# Fitting a helical minibinder to the thioesterase THEM4

The site on acyl-coenzyme A thioesterase THEM4 from Oceanospirillaceae mixes hydrophobic side chains with charged groups and accessible backbone. A binder has to cover the nonpolar surface without stranding polar atoms that would otherwise hydrogen-bond to water. All structures and binding effects described here are computed predictions, and none has been measured.

Target sequence: MTQHEWRPLTNIDHDCFGCGQHNHQGLKMTFATNGEQLRSELVIPEHLRGWSNLVHGGITTTILDEMMGWAGIYFLNKFVLTRDIKVRFRLPVFIGESVSVIGYVAECKNDRRALLVAELYNSKGQLAAKAEGDFALFEPQRFAELNLVPDGKLEKMQQMFSCNQNIGA

Starting design, an 87-residue minibinder: DIEEILRLLRRLFGGSPRGRRRFGPKASRKVVRRAKRKLFRAARRFAKKKGLDARRLRRELRKMIRRYRSLSRLYFAINQVKRLARQ

The two are predicted to dock like this:
């Protein structure tokens, strides 16, 4: 019923290798949610191939990491940094193939760490790869204290997070 | 106003306790129970801060989430309640 309604999420980062829409070398991932998980659908471009027409395993890993990060930000309303990632590759993924990626929260024991999951499905709907990631979580002030991004960009990221959190009355 | 938070919670949990996901993850009962406790705590704090009927809010929330197991939605709801409390 309502779980198949997919609402697109806003992104303001133009340069990210994963989701940046102006990064011609990147994946240009876009994201939507049905309230229980995130979804991204993409075709992986030729320049990201590994052997022959296979998608490079590191690129599959990047896709999964990006999805987990977005899920953490959206569902937990926190800044996130990857600490550990474990990827299980089950089936090959090919250049030119349409893939579907989902992400969700698997566990959140405290306000500083979360276990996030992402799953990549091939064009036949089969699970081709799955990642589990241990992520560090930060409130905005704590994240600012790390001095990893300029204050102006930090403020824009918070605005984007707030926009995506607004599900309307 | 208690109706505002109830509207928010109804939107998040779909109104139907029998609504089923054909695709989506389920967490263990222990992890889900912990998340539900956090949601009840957030709702209680909201009611106290706004001077609202905490017992009614808890009762309605319990009905909405009794059999719910999506961890992502539960944590999203916790944050939505906290966000509403700050307004």

The binder's helix 4 lies across the site, meeting the target's loop at Asn34–Glu36, helix at Tyr74–Leu76 and strand at Val105–Glu107. Binder helix 1 reaches the target's tail around Ile167, while helix 2 approaches the strand. Each mutant is compared with the working design, the best one so far.

## 1. Leu12Tyr

Leu12Tyr, in binder helix 1, is predicted to diminish binding. Tyrosine packs against target Ile167 as leucine does, but binder Arg11 and Arg83 lose hydrogen bonds to the backbone of target Gly168 and Ser162, respectively. The larger ring may unsettle the target's tail. We keep leucine.

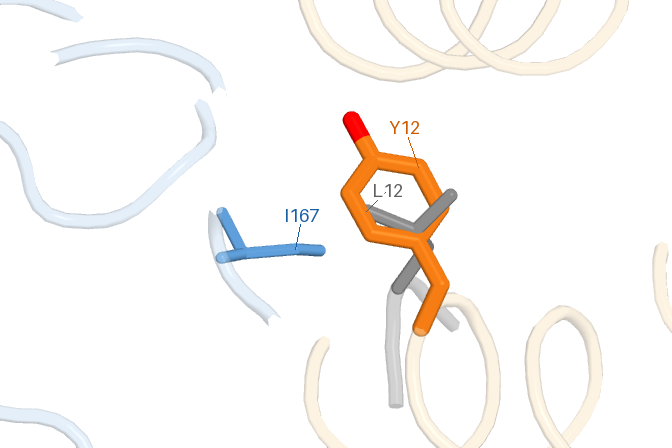
Leu12Tyr beside target Ile167, with the old side chain gray, the new one orange and target residues blue. The close-ups each come from a single predicted structure, whose polar contacts are dashed; the text follows the consensus of the predictions, so the two can differ.

## 2. Tyr75Met

In binder helix 4, Tyr75Met is predicted to be tolerated. Methionine preserves the packing on target Leu76 and Cys108 but gives up the hydrogen bond to the Cys108 backbone, and binder Arg73 and Arg83 also shed hydrogen bonds. Hydrophobic coverage seems to be what counts here. With no gain, tyrosine stays.

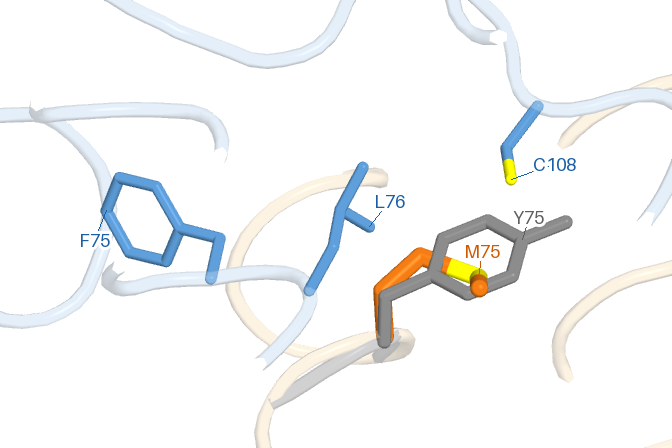
Tyr75Met with target Phe75, Leu76 and Cys108.

## 3. Arg73Phe

Predicted affinity is essentially unchanged by Arg73Phe, also in helix 4. Arginine forms a salt bridge with target Glu36 and hydrogen-bonds to the backbone of Asn34 and Gly35; phenylalanine retains only the packing on Gly35 and Glu36. Those polar bonds may barely repay the cost of displacing water. Arginine remains.

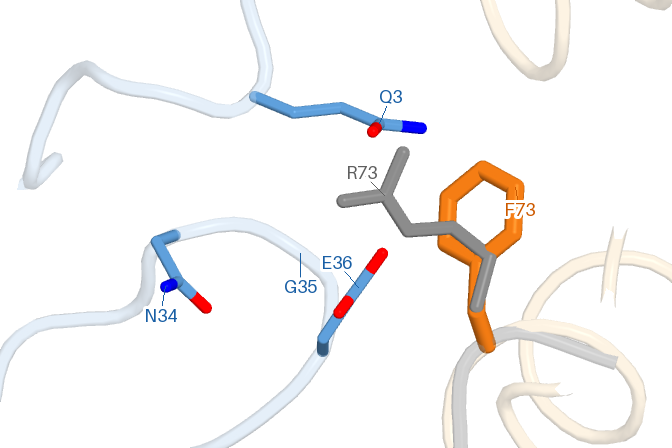
Arg73Phe with target Asn34, Gly35 and Glu36.

## 4. Ser70Arg

Ser70Arg, in the binder loop before helix 4, is expected neither to help nor to hurt. Serine only grazes target Glu36, whereas arginine rests against it, though without a salt bridge despite their opposite charges. Binder Arg83 loses its bond to the target's Ser162 backbone. The mutation is not kept.

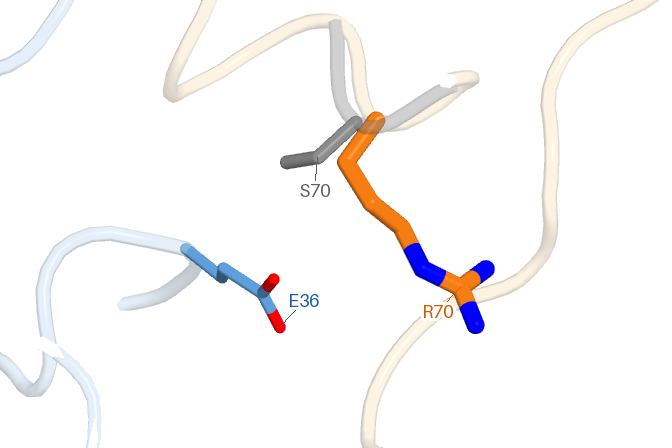
Ser70Arg beside target Glu36.

## 5. Arg21Phe

The binder loop mutation Arg21Phe has a neutral predicted effect and is set aside. Arginine has no lasting contact with the target, and phenylalanine merely brushes target Gln3, probably burying too little surface to matter.

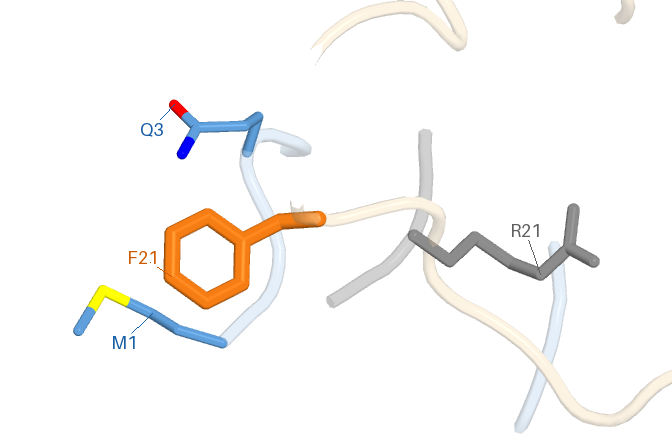
Arg21Phe near target Met1 and Gln3, with the old binder superposed on the new pose.

## 6. Arg34Ile

Arg34Ile, in binder helix 2, is predicted to be tolerated. The salt bridge to target Glu107 disappears, isoleucine finds no regular partner, and binder Arg83 again lets go of the target's Ser162 backbone. This ion pair apparently contributes little, but removing it gains nothing, so arginine stays.

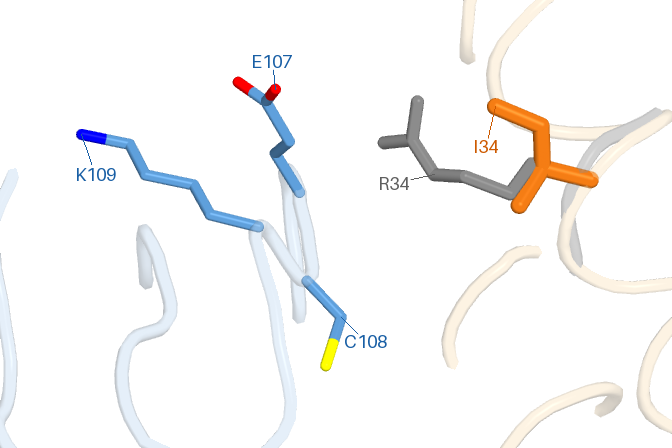
Arg34Ile with target Glu107, Cys108 and Lys109.

## 7. Ser72Glu

Ser72Glu, near the start of binder helix 4, is predicted to be severely damaging. Serine sits against target Phe75 and hydrogen-bonds to the Val105 backbone. The mutant has no reliable modelled pose, so the cause must be inferred: glutamate may be too long for the space, and its charge would lie near target Glu36. We retain serine.

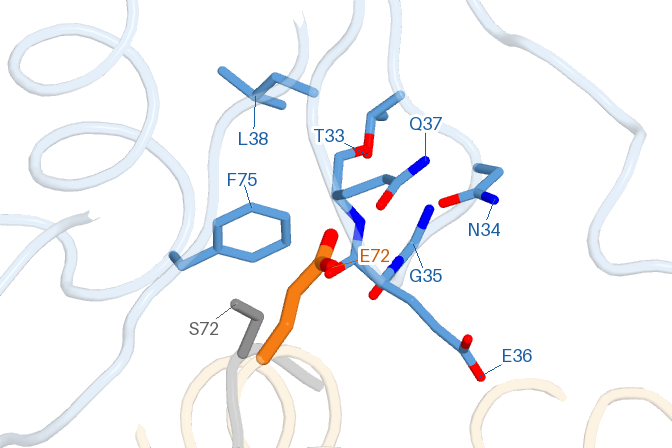
Ser72Glu superposed on the earlier design's pose, among target Thr33–Leu38 and Phe75.

## 8. Leu8Asn

With Leu8Asn in binder helix 1, predicted affinity decreases. Leucine packs on target Ile167, while asparagine makes no sustained contact, and binder Arg83 loses its bond to the target's Ser162 side chain. An amide is a poor partner for isoleucine and also favors helices less than leucine does; either could contribute. Leucine stays.

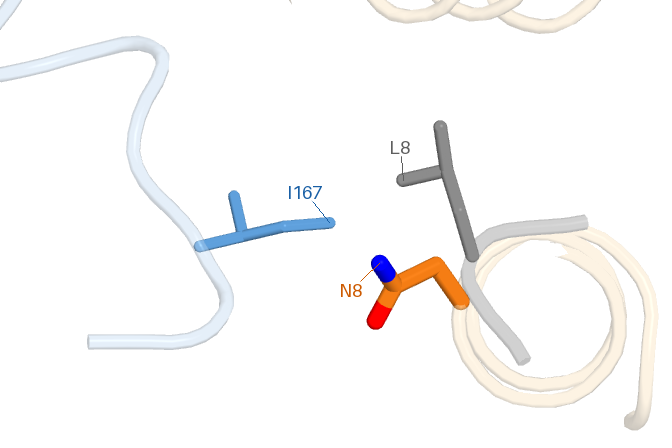
Leu8Asn near target Ile167.

## 9. Ser72Tyr

The Ser72Tyr mutant is a far poorer predicted binder and is dropped. No trustworthy pose emerges to replace serine's fit against target Phe75 and the Val105 backbone. Tyrosine is uncharged and has a hydroxyl of its own, which points to bulk as the difficulty.

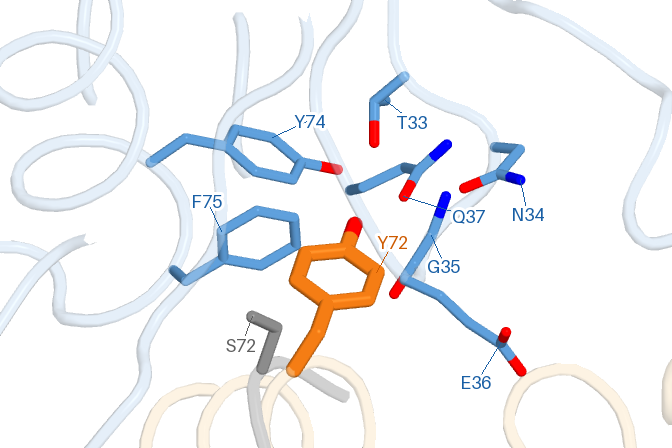
Ser72Tyr superposed on the earlier design's pose, near target Thr33–Gln37, Tyr74 and Phe75.

## 10. Ser72Phe

Ser72Phe is expected to hurt binding badly. A nonpolar ring might seem a good neighbor for target Phe75, but again the complex cannot be modelled with confidence. Acidic, polar aromatic and nonpolar aromatic replacements all fare alike, suggesting a tight space suited to serine, which we keep.

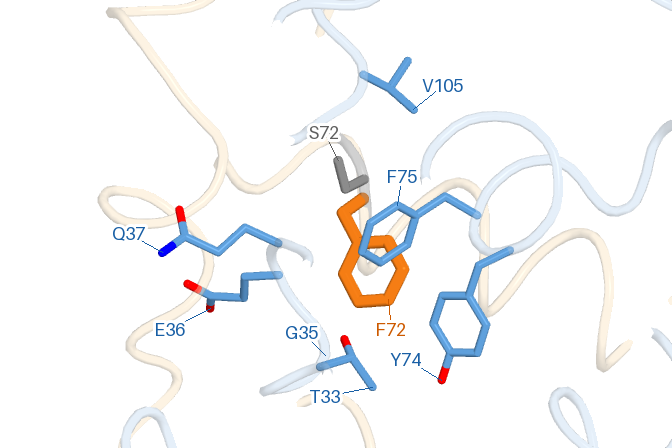
Ser72Phe superposed on the earlier design's pose, near target Gly35, Glu36, Tyr74, Phe75 and Val105.

## 11. Arg21Lys

Arg21Lys leaves predicted binding about where it was. Lysine keeps the loop's charge and makes glancing contact with target Gln37, where arginine had no steady partner, while binder Leu71 slips off target Glu107. Position 21 looks peripheral, and arginine remains.

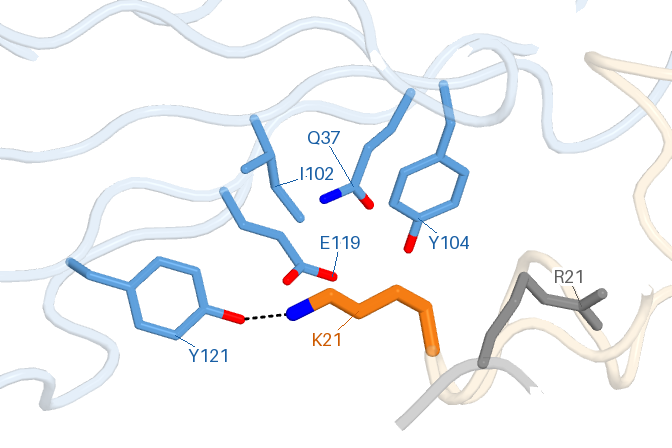
Arg21Lys near target Gln37, Ile102, Tyr104, Glu119 and Tyr121, with the old binder superposed on the new pose.

## 12. Arg83Leu

Toward the end of binder helix 4, Arg83Leu is predicted to be tolerated. Arginine hydrogen-bonds to target Ser162 and packs on Gln165; leucine only skims Asn77, and binder Leu71 loses touch with target Glu107. Arg83's bonds thus seem dispensable, so their loss is a weak explanation for other mutants' results. The working design is unchanged.

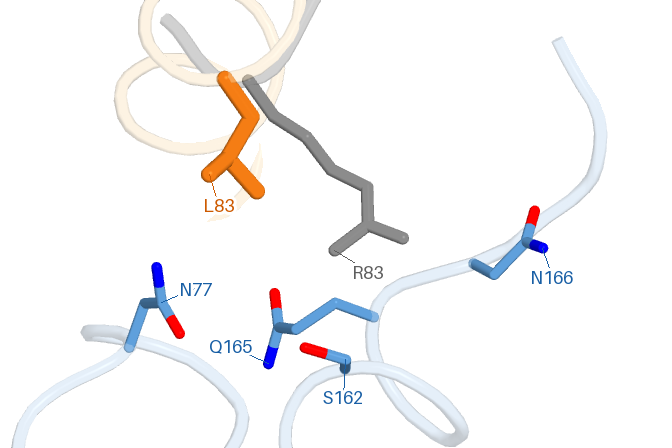
Arg83Leu with target Asn77, Ser162, Gln165 and Asn166.

## 13. Leu71Lys

Leu71Lys, at the start of binder helix 4, is predicted to be damaging. Leucine lies along target Val105, Ala106 and Glu107, whereas lysine touches only Ala106, hydrogen-bonding to its backbone. Binder Tyr75 picks up target Val105, but binder Pro25 leaves target Tyr104 and binder Arg83 releases target Ser162. A long, charged chain probably suits this hydrophobic spot poorly, and we keep leucine.

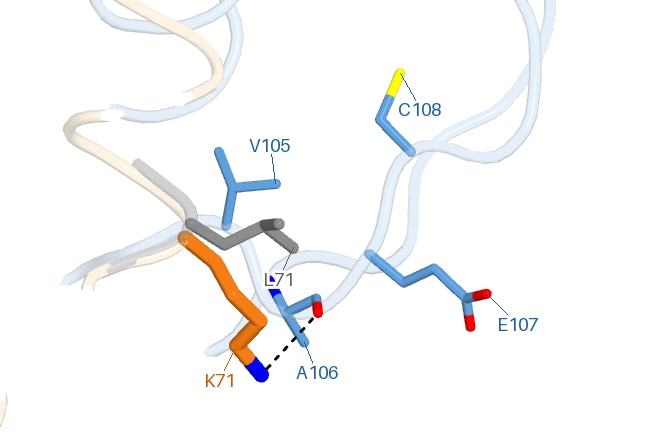
Leu71Lys against target Val105–Cys108.

## 14. Leu71Val

Leu71Val is predicted to boost binding and becomes the working design. Valine keeps leucine's packing on target Val105 but no longer reaches Ala106 or Glu107. Binder Leu8 also leaves target Ile167, and binder Arg73 loses its salt bridge to target Glu36. These losses do not explain the gain; perhaps a compact hydrophobe lets the helix seat more comfortably.

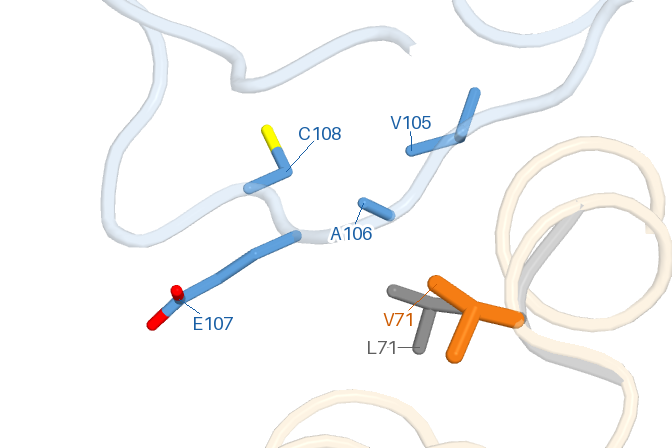
Leu71Val against target Val105–Cys108.

## 15. Ser72Glu with Val71 in place

On the new working design, Ser72Glu sharply decreases predicted affinity. Serine here hydrogen-bonds to the backbone of target Glu36 and Val105 and nestles against Glu36 and Phe75, while glutamate again yields no credible pose. Shrinking the neighboring residue apparently makes no room for it, so serine stays.

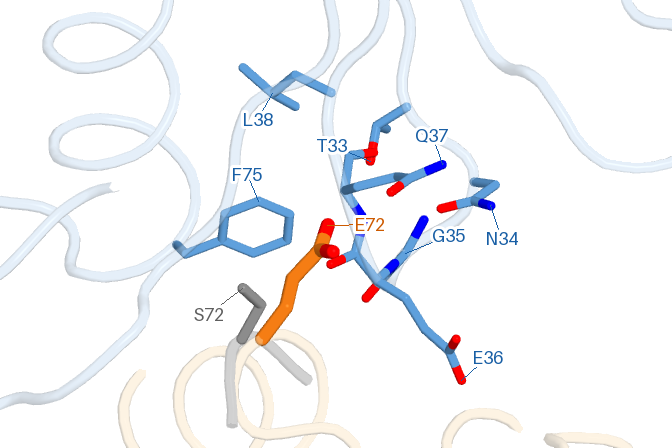
Ser72Glu in the Val71 design, superposed on the earlier pose among target Thr33–Leu38 and Phe75.

## 16. Asn79Val

Asn79Val, midway along binder helix 4, is predicted to be advantageous and is carried forward. Asparagine hydrogen-bonds to the backbone of target Phe75 and Leu76 and touches Asn77. Valine gives up those bonds but packs on Leu76 as well as Asn77, and binder Arg73 regains its salt bridge to target Glu36. Covering the leucine is plausibly worth more than bonds that water can also supply.

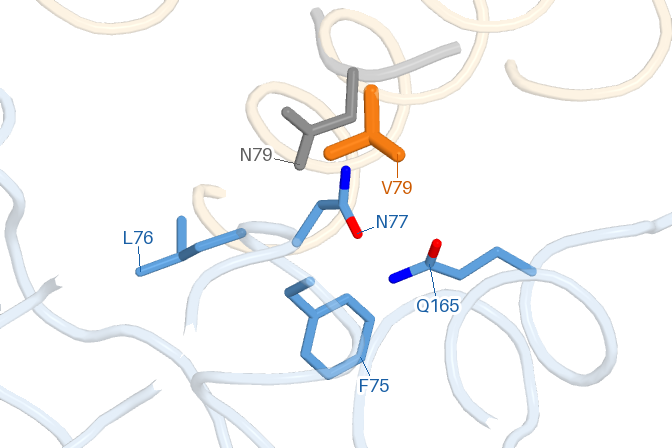
Asn79Val with target Phe75, Leu76, Asn77 and Gln165.

## 17. Phe76Tyr

Phe76Tyr, in binder helix 4, gives a poorer predicted binder. Phenylalanine packs among target Tyr74, Phe75, Gln165 and Ile167, with a backbone-to-backbone hydrogen bond to Phe75. Tyrosine hydrogen-bonds to target Tyr74 and the Gln165 backbone, but forfeits the Phe75 bond and the packing on Gln165 and Ile167.

Elsewhere, binder Gln80 trades packing on target Ile167 for a hydrogen bond to Gln165, binder Arg11 releases the target's Ala169 backbone, and the Arg73 salt bridge breaks. Accommodating the hydroxyl seems to shift a well-seated ring, so phenylalanine stays.

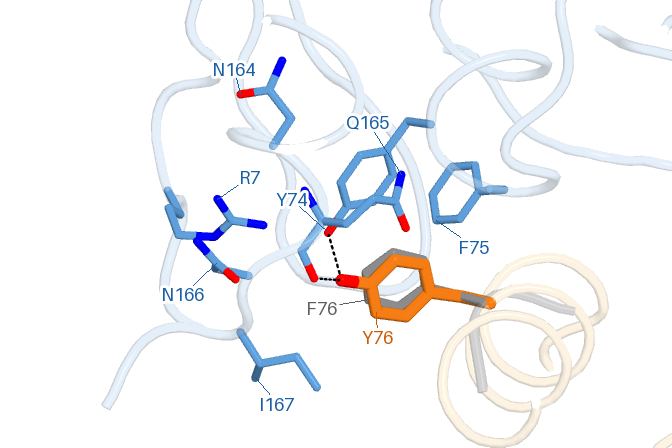
Phe76Tyr with target Tyr74, Phe75, Gln165 and Ile167.

## What the target wants

The best design combines Leu71Val and Asn79Val. It is a far better predicted binder than the starting design, with a confidently modelled interface.

Final sequence: DIEEILRLLRRLFGGSPRGRRRFGPKASRKVVRRAKRKLFRAARRFAKKKGLDARRLRRELRKMIRRYRSVSRLYFAIVQVKRLARQ

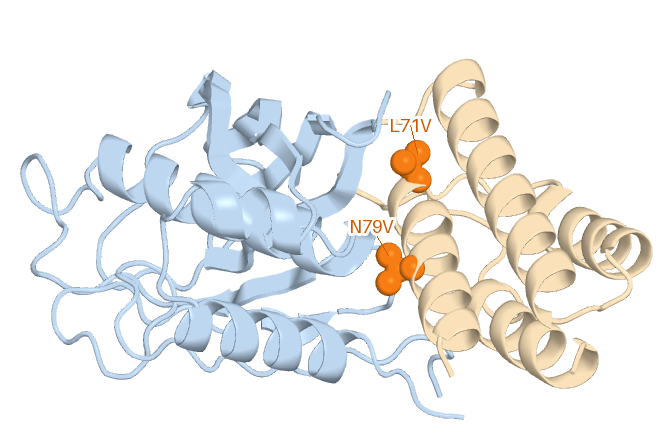
The final complex, with the target pale blue, the binder pale orange and side chains that differ from the start as orange spheres.

The predictions favor an interface carried by closely fitting side chains on binder helix 4. They want a compact hydrophobe at position 71 against target Val105, a small serine at 72 bonding to the target backbone, phenylalanine at 76 among target Tyr74, Phe75 and Ile167, and valine at 79 over target Leu76. Position 75 accepts tyrosine or methionine for packing on target Leu76 and Cys108. In helix 1, leucine is preferred at 8 and 12, near target Ile167, although only Leu12 keeps that contact in the final model.

Binder positions 21, 34, 70, 73 and 83 tolerate the replacements tried, even where salt bridges or hydrogen bonds are lost. Above all, the predictions disfavor a larger side chain at 72, followed by lysine at 71, asparagine at 8 and tyrosine at 12 or 76. At this site, a snug fit appears to be worth more than an extra hydrogen bond.